Scientist: The target is an FMN-binding domain protein from Halobacteria: MTADELPDDEVEALLRRANTGTLSLADGGDTYAVPQSFGYDGETLYFQLAYDDDSRKMEYIETTDTATFTVYEERPAQSVIVQGPFEPVPEGEETLATNAIAENAVIPTLNVSLDTPLDELRFDFYQLVPESLSGWRFHGFGEQPHS

The starting design is a 77-residue minibinder: SEIEYIPLKAKSPADVERKLEELIEESKGDPQLQRAIERFLERFKRNPDKYDFSGGRVLLQIVRDENGNVAANLIPI

Modelled complex:
């Protein structure tokens, strides 16, 4: 298996067309990963988190210094990994987050029970400001990327 | 920012479109809100199949920031 680094324009294209990825959080050496829909405006990833009083993801957000967000697709086999602080969207910027999410993807209802009453659900906007971005395309065993 | 969630009874893209058109008409007195819902409806129509309505719970989210901007999005739950 070999892998090629994606050019910046292909990293951006993948982030703009993808709807869902995996958000990875930590409490020291203890990790927690959840699927999340997101928006991307070319600079920042935006998330709307839906949760109730007992949400484990919200607890891990408080203990995470650097979050990782991973987007993967199979055809072609390629991924983008984004790392950086995962923090509330600054006050006064929630319309930017809303528009980015609306343009990119369906809003995440992931990780809440379908039976949770509507008046018990909470929603907050979060952002991941990329400190590092890495993209890769993967080739199967025996492929010859230079032919 | 001020965030409002408006429950919609919608089980299909056509239900969503009908409800949004009603809200656009009802928001004539609030041009920023009307324009925000119109922009969302335009986005929705480009790819309505992205949304899963099988859960039967759909929220229209309205966000107003301190600068007077208004944005709208749909949250199927």
């Amino acid at each position: 298996m070999t892998a090629d680094e994606l050019p910046d324009d292909e990293v951006e294209a993948l982030l703009r067309r993808a709807n869902t990825g995996t958000l990875s959080l930590a409490d020291g050496g203890d990790t927690y990963a959840v699927p999340q829909s997101f928006g991307y405006d070319g600079e920042t990833l935006y998330f709307q988190l839906a949760y109730d009083d007992d949400s484990r993801k919200m607890e891990y957000i408080e203990t995470t210094d650097t979050a990782t967000f991973t987007v993967y697709e199979e055809r072609p086999a390629q991924s983008v990994i984004v790392q950086g602080p995962f923090e509330p969207v600054p006050e006064g910027e929630e319309t930017l987050a809303t528009n980015a999410i609306a343009e990119n993807a369906v809003i995440p209802t992931l990780n809440v029970s379908l039976d949770t009453p509507l008046d018990e659900l909470r929603f907050d906007f979060y952002q991941l400001v990329p400190e590092s971005l890495s993209g890769w395309r993967f080739h199967g065993f025996g492929e010859q990327p230079h032919s | 920012s001020e965030i409002e969630y408006i429950p919609l009874k919608a089980k299909s893209p056509a239900d969503v479109e009908r409800k949004l058109e009603e809200l656009i008409e009802e928001s004539k007195g609030d041009p920023q809100l009307q324009r925000a819902i119109e922009r969302f409806l335009e986005r929705f129509k480009r790819n309505p199949d992205k949304y899963d309505f099988s859960g039967g719970r759909v929220l229209l989210q309205i966000v107003r920031d301190e600068n007077g901007n208004v944005a709208a999005n749909l949250i199927p739950i």

Where do they meet?

Colleague: The binder's strands lie against target helix residues Glu94, Thr95, Thr98 and Leu118, and target strand residues Gln48, Phe123 and Phe125. Its second helix and the following loop reach the target around Ala102, Glu103 and Val106. All the structures and binding effects here come from computation rather than measurement.

Scientist: Take Asn47→Lys, at a binder loop position with no steady target contact. Does this variant hold onto the target as well as before?

Colleague: Yes, about as well, in the prediction. The lysine finds no lasting partner either, although binder Lys50 gains contact with target Ala105. The starting design remains the incumbent, the best so far and the base for further mutations.

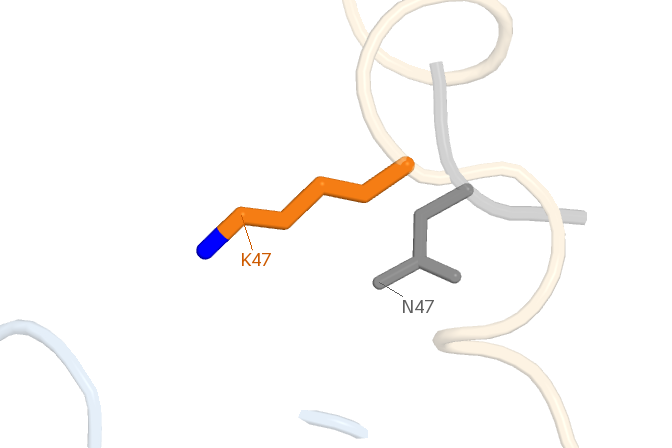
Binder Asn47→Lys, with the old side chain gray and the new one orange; target residues, otherwise blue, are too distant to be drawn. Here and below, any dashes link polar atoms that lie close in one sampled model; the text follows the consensus of the predictions, so the two can differ.

Scientist: Binder loop residue Glu66 sits near the like charge of target Glu91. Is binding better after Glu66→Pro, or not?

Colleague: Better, yes, as modelled. Proline rests against target Gly92. Removing the repulsion probably helps, and the ring may also steady the loop. This design becomes the incumbent.

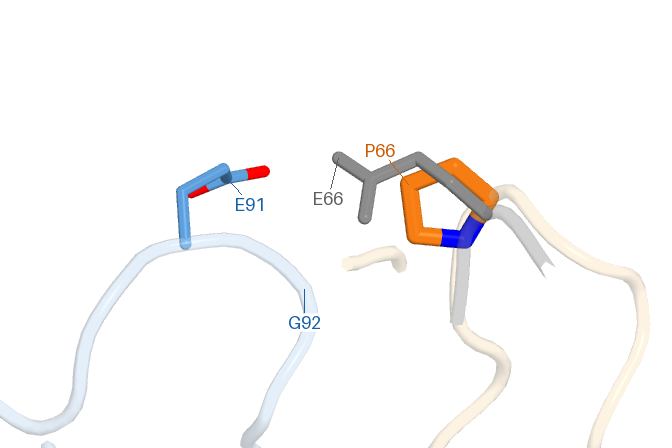
Binder Glu66→Pro beside target Glu91 and Gly92.

Scientist: Binder Ser1 touches target Glu94 and hydrogen-bonds to it. How would you characterise Ser1→Ala?

Colleague: Neutral: predicted binding is essentially unaltered. Alanine still touches Glu94 but loses the hydrogen bond, along with a backbone bond to target Glu91. Such bonds at a chain end may be worth little. The incumbent keeps serine.

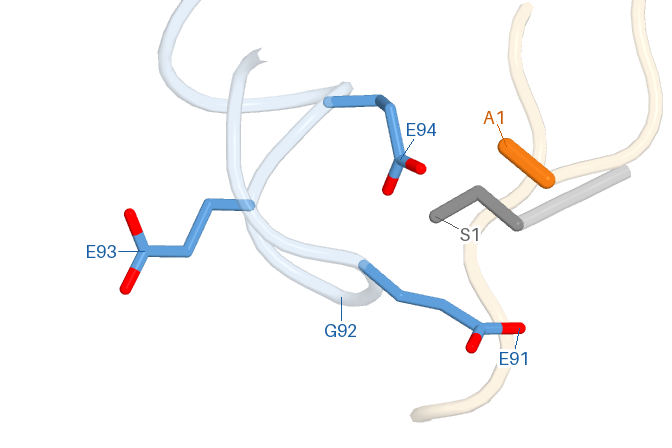
Binder Ser1→Ala with target Glu91, Gly92, Glu93 and Glu94.

Scientist: Val63, on the binder's second strand, nestles among target Glu94, Thr95, Thr98 and Phe125. Does the Val63→Leu variant hold on as well?

Colleague: No, it is predicted to hold on far less well. Leucine loses contact with Thr98 while keeping the others. Both residues are hydrophobic, so shape is the likely problem: valine is shorter, and its branching close to the backbone suits a strand. Valine stays.

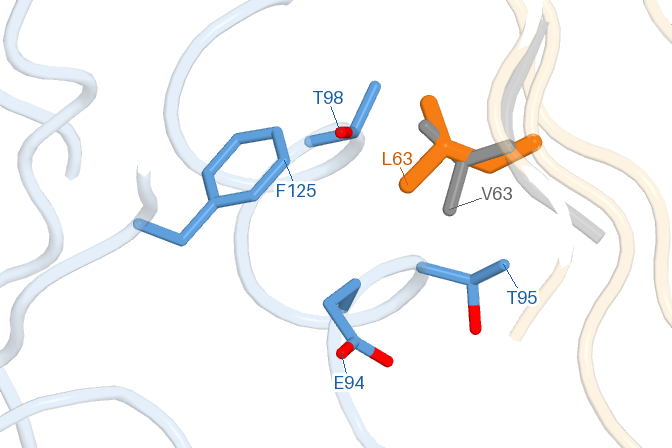
Binder Val63→Leu among target Glu94, Thr95, Thr98 and Phe125.

Scientist: Arg43, on the binder's second helix, lies against target Ala102 and Glu103, forming a salt bridge with the latter. Is binding better after Arg43→Tyr?

Colleague: Better, yes, by the prediction. Tyrosine touches the same residues without the salt bridge, while binder Phe40 gains contact with target Ala102, and binder Tyr51 with target Val106. Improved packing seems to outweigh the lost charge pair. Tyr43 joins Pro66 in the incumbent.

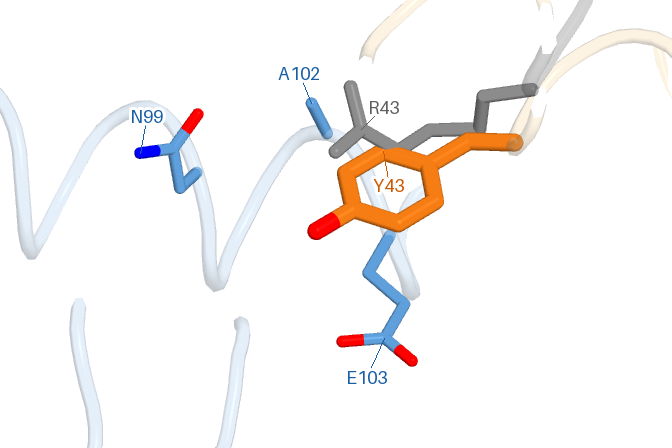
Binder Arg43→Tyr with target Asn99, Ala102 and Glu103.

Scientist: Asn73, on the binder's third strand, also touches target Ala102. What is the effect of Asn73→Trp?

Colleague: Very unfavourable: computed binding suffers badly. No reliable bound arrangement emerges, so I can't describe new contacts. The bulky ring may simply not fit. The incumbent is unchanged.

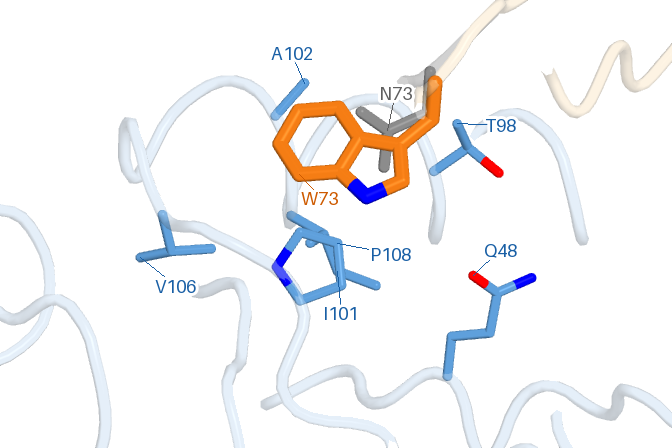
Binder Asn73→Trp with target Gln48, Thr98, Ile101, Ala102, Val106 and Pro108.

Scientist: Asp65, on the binder's second strand, touches target Gly92 and Thr95 and hydrogen-bonds to the threonine. Does the Asp65→Pro variant hold on as well as before?

Colleague: No, its modelled hold is much weaker. Proline only grazes Thr95, and the binder shifts, its Phe40 and Tyr43 losing contact with the target helix. Proline cannot replace the hydrogen bond and may distort the strand. Aspartate stays.

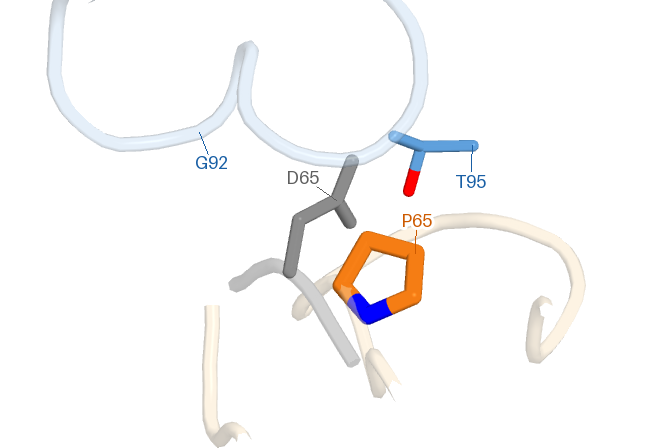
Binder Asp65→Pro beside target Gly92 and Thr95.

Scientist: On the binder's strands, Tyr5 leans on target Phe123 and Gln61 hydrogen-bonds to target Gln48. Is binding better after Tyr5→Ala with Gln61→Ser, or not?

Colleague: It's predicted to be far worse. Serine keeps the bond to Gln48, but alanine scarcely reaches Phe123. Among other losses, binder Arg46 gives up its salt bridge to target Glu103. Removing the aromatic ring is a plausible cause, though the mutations can't be separated. Neither is kept.

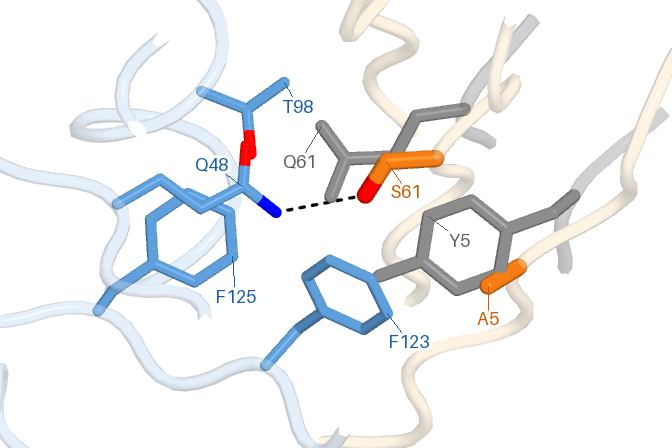
Binder Gln61→Ser and Tyr5→Ala with target Gln48, Thr98, Phe123 and Phe125.

Scientist: So binder Tyr5 still meets target Phe123, and binder Asn47 still lacks a steady partner. Characterise Tyr5→Phe together with Asn47→Lys.

Colleague: Favourable: predicted binding improves, and both enter the incumbent. Phenylalanine contacts target Leu118 as well as Phe123, perhaps suiting that hydrophobic patch better without the hydroxyl. Lysine touches target Val106 and hydrogen-bonds to the backbone of target Ala102, Glu103 and Ala105, around a helix end where carbonyls can welcome a positive charge. Still, lysine alone makes no clear difference in the starting design, and this pair doesn't settle the credit.

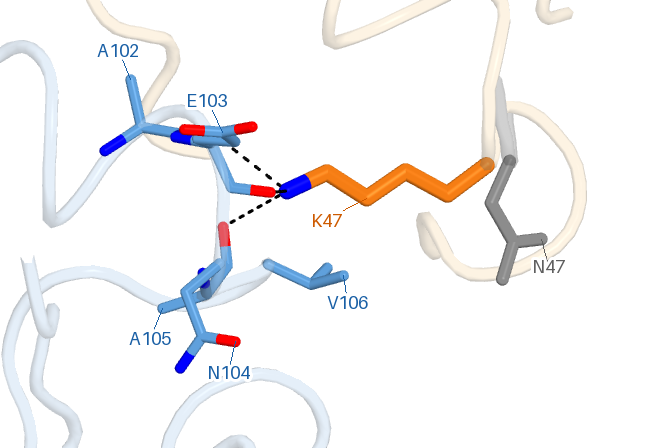
Binder Asn47→Lys with target residues Ala102 through Val106.

Scientist: Binder Phe5 now covers target Leu118 and Phe123, and binder Tyr43 covers target Ala102 and Glu103. Does a design with Phe5→Tyr and Tyr43→Phe hold on as well?

Colleague: No, less well, according to the prediction. Phe43 keeps that position's contacts, but Tyr5 loses Leu118. Binder Lys47 also loses its bond to target Ala102, and binder Ile75 its contact with target Pro108. That fits a preference for phenylalanine at position 5, though the hydroxyl at 43 could matter too. The incumbent stands.

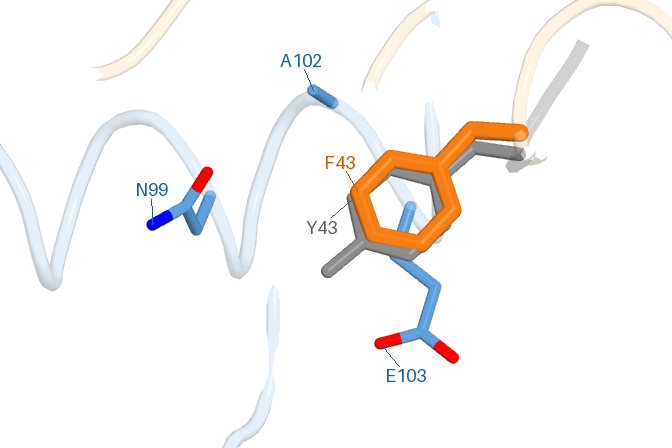
Binder Tyr43→Phe with target Asn99, Ala102 and Glu103.

Scientist: Pro7, on the binder's first strand, has no persistent target contact in the incumbent. Is binding better after Pro7→Glu?

Colleague: Not better; computed binding is about the same. Glutamate doesn't engage the target either, which probably explains it. Proline stays.

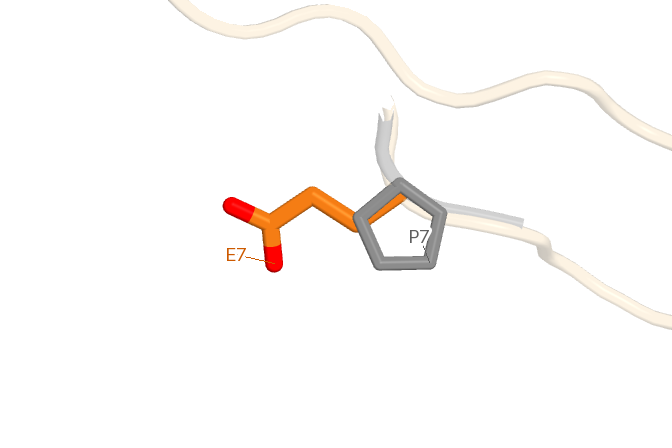
Binder Pro7→Glu, with no target residue near enough to draw.

Scientist: Binder Lys47 has those backbone bonds to target Ala102, Glu103 and Ala105, and touches Val106. How would you characterise Lys47→Gln?

Colleague: Neutral: predicted binding hardly changes. Yet glutamine makes no steady contact, so the contacts don't explain the result. It suggests that lysine's bonds add little overall and that binder Phe5 may account for more of the earlier gain. The incumbent retains lysine.

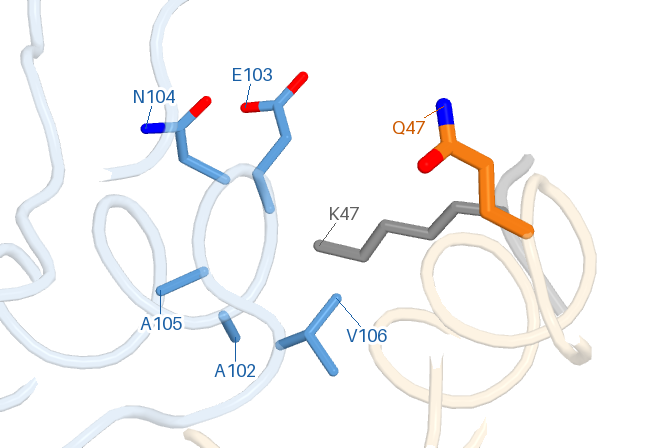
Binder Lys47→Gln with target residues Ala102 through Val106.

Scientist: Phe40, on the binder's second helix, rests on target Ala102. Does the Phe40→Tyr variant hold on as well as before?

Colleague: Yes, about as well, as modelled. The ring still meets Ala102, and the added hydroxyl appears to be tolerated without contributing. Phenylalanine stays.

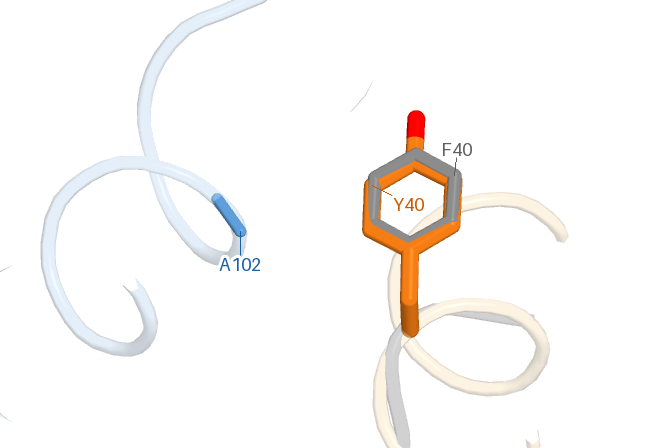
Binder Phe40→Tyr beside target Ala102.

Scientist: Binder helix residue Arg39 just brushes target Asn99, and binder loop residue Asn67 hydrogen-bonds to the backbone of target Gly92. Is binding better after Arg39→His with Asn67→Tyr?

Colleague: No, it's expected to be worse. Histidine likewise brushes Asn99, while tyrosine lies against Gly92 without the hydrogen bond. Binder Lys47 loses its bonds to target Ala102 and Glu103, and binder Tyr51 leaves target Val106. The lost Gly92 bond may matter, but neither mutation is isolated. Both are dropped.

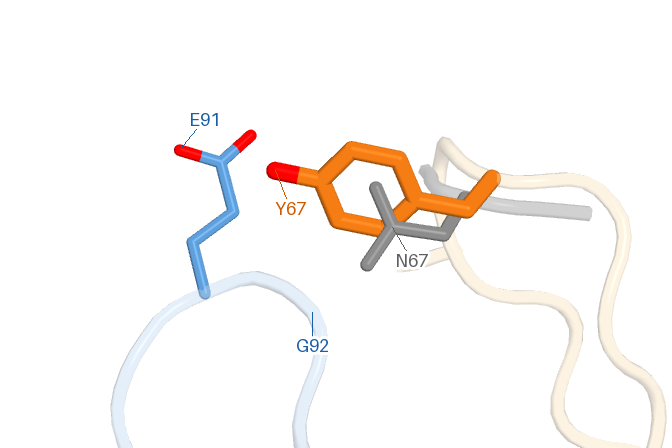
Binder Asn67→Tyr beside target Glu91 and Gly92.

Scientist: Ile3, on the binder's first strand, only skims target Phe123 and Phe125. Characterise the effect of Ile3→Ala.

Colleague: Neutral: modelled binding is much the same. Alanine has no steady contact, and binder Asp65 now touches target Glu94 despite their like charges. The isoleucine's light contact was probably dispensable. The incumbent stays as it is.

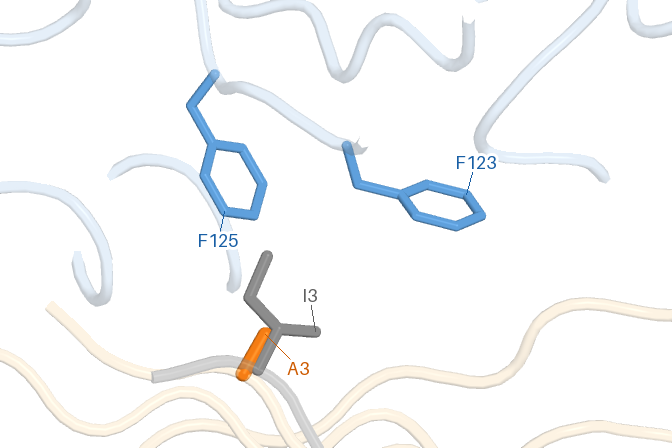
Binder Ile3→Ala with target Phe123 and Phe125.

Scientist: Ala71, on the binder's third strand, sits against target Thr95 and Thr98. Does the Ala71→Asn variant hold on as well?

Colleague: No, it is predicted to hold on far less well. The binder can't be placed with confidence, so its contacts are unknown. The space against the target helix probably fits a methyl group but not a larger, polar amide. Alanine stays.

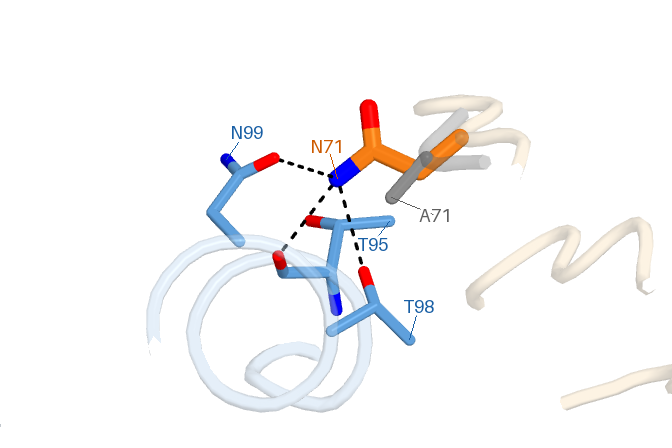
Binder Ala71→Asn with target Thr95, Thr98 and Asn99.

Scientist: Which design is best overall?

Colleague: The incumbent carrying Tyr5→Phe, Arg43→Tyr, Asn47→Lys and Glu66→Pro. It is predicted to bind far better than the start, with a confidently modelled interface. Its sequence is: SEIEFIPLKAKSPADVERKLEELIEESKGDPQLQRAIERFLEYFKRKPDKYDFSGGRVLLQIVRDPNGNVAANLIPI

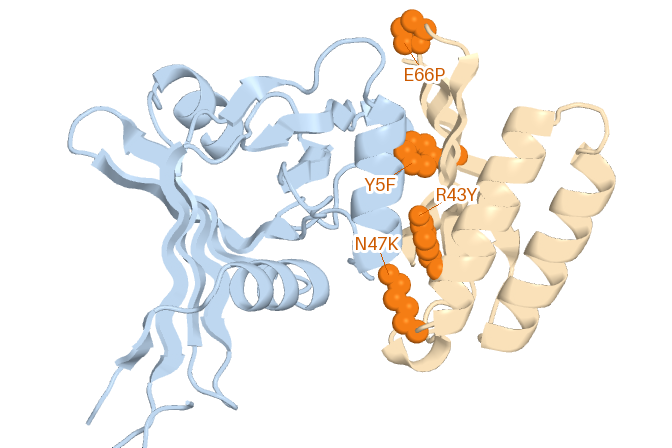
The whole final complex, with the target pale blue, the binder pale orange and side chains that differ from the start as orange spheres.

Scientist: What does this target want from a binder?

Colleague: The predictions favour compact side chains where the binder's strands meet the target helix: Val63 and Ala71 against target Thr95 and Thr98, Asp65 bonding to target Thr95, and Asn73 beside target Ala102. Around that core, they favour aromatics, with binder Tyr43 over target Ala102 and Glu103 and, less certainly, binder Phe5 on target Leu118 and Phe123. Near target Glu91 and Gly92, they prefer proline to glutamate at binder position 66, and possibly a hydrogen-bonding asparagine at 67.

Binder positions 1, 3, 7, 40 and 47 tolerate the substitutions tried, sometimes despite lost hydrogen bonds. What the predictions discourage most is extra bulk at binder positions 63, 71 or 73, proline in the strand at 65, and shortening 5 and 61 together.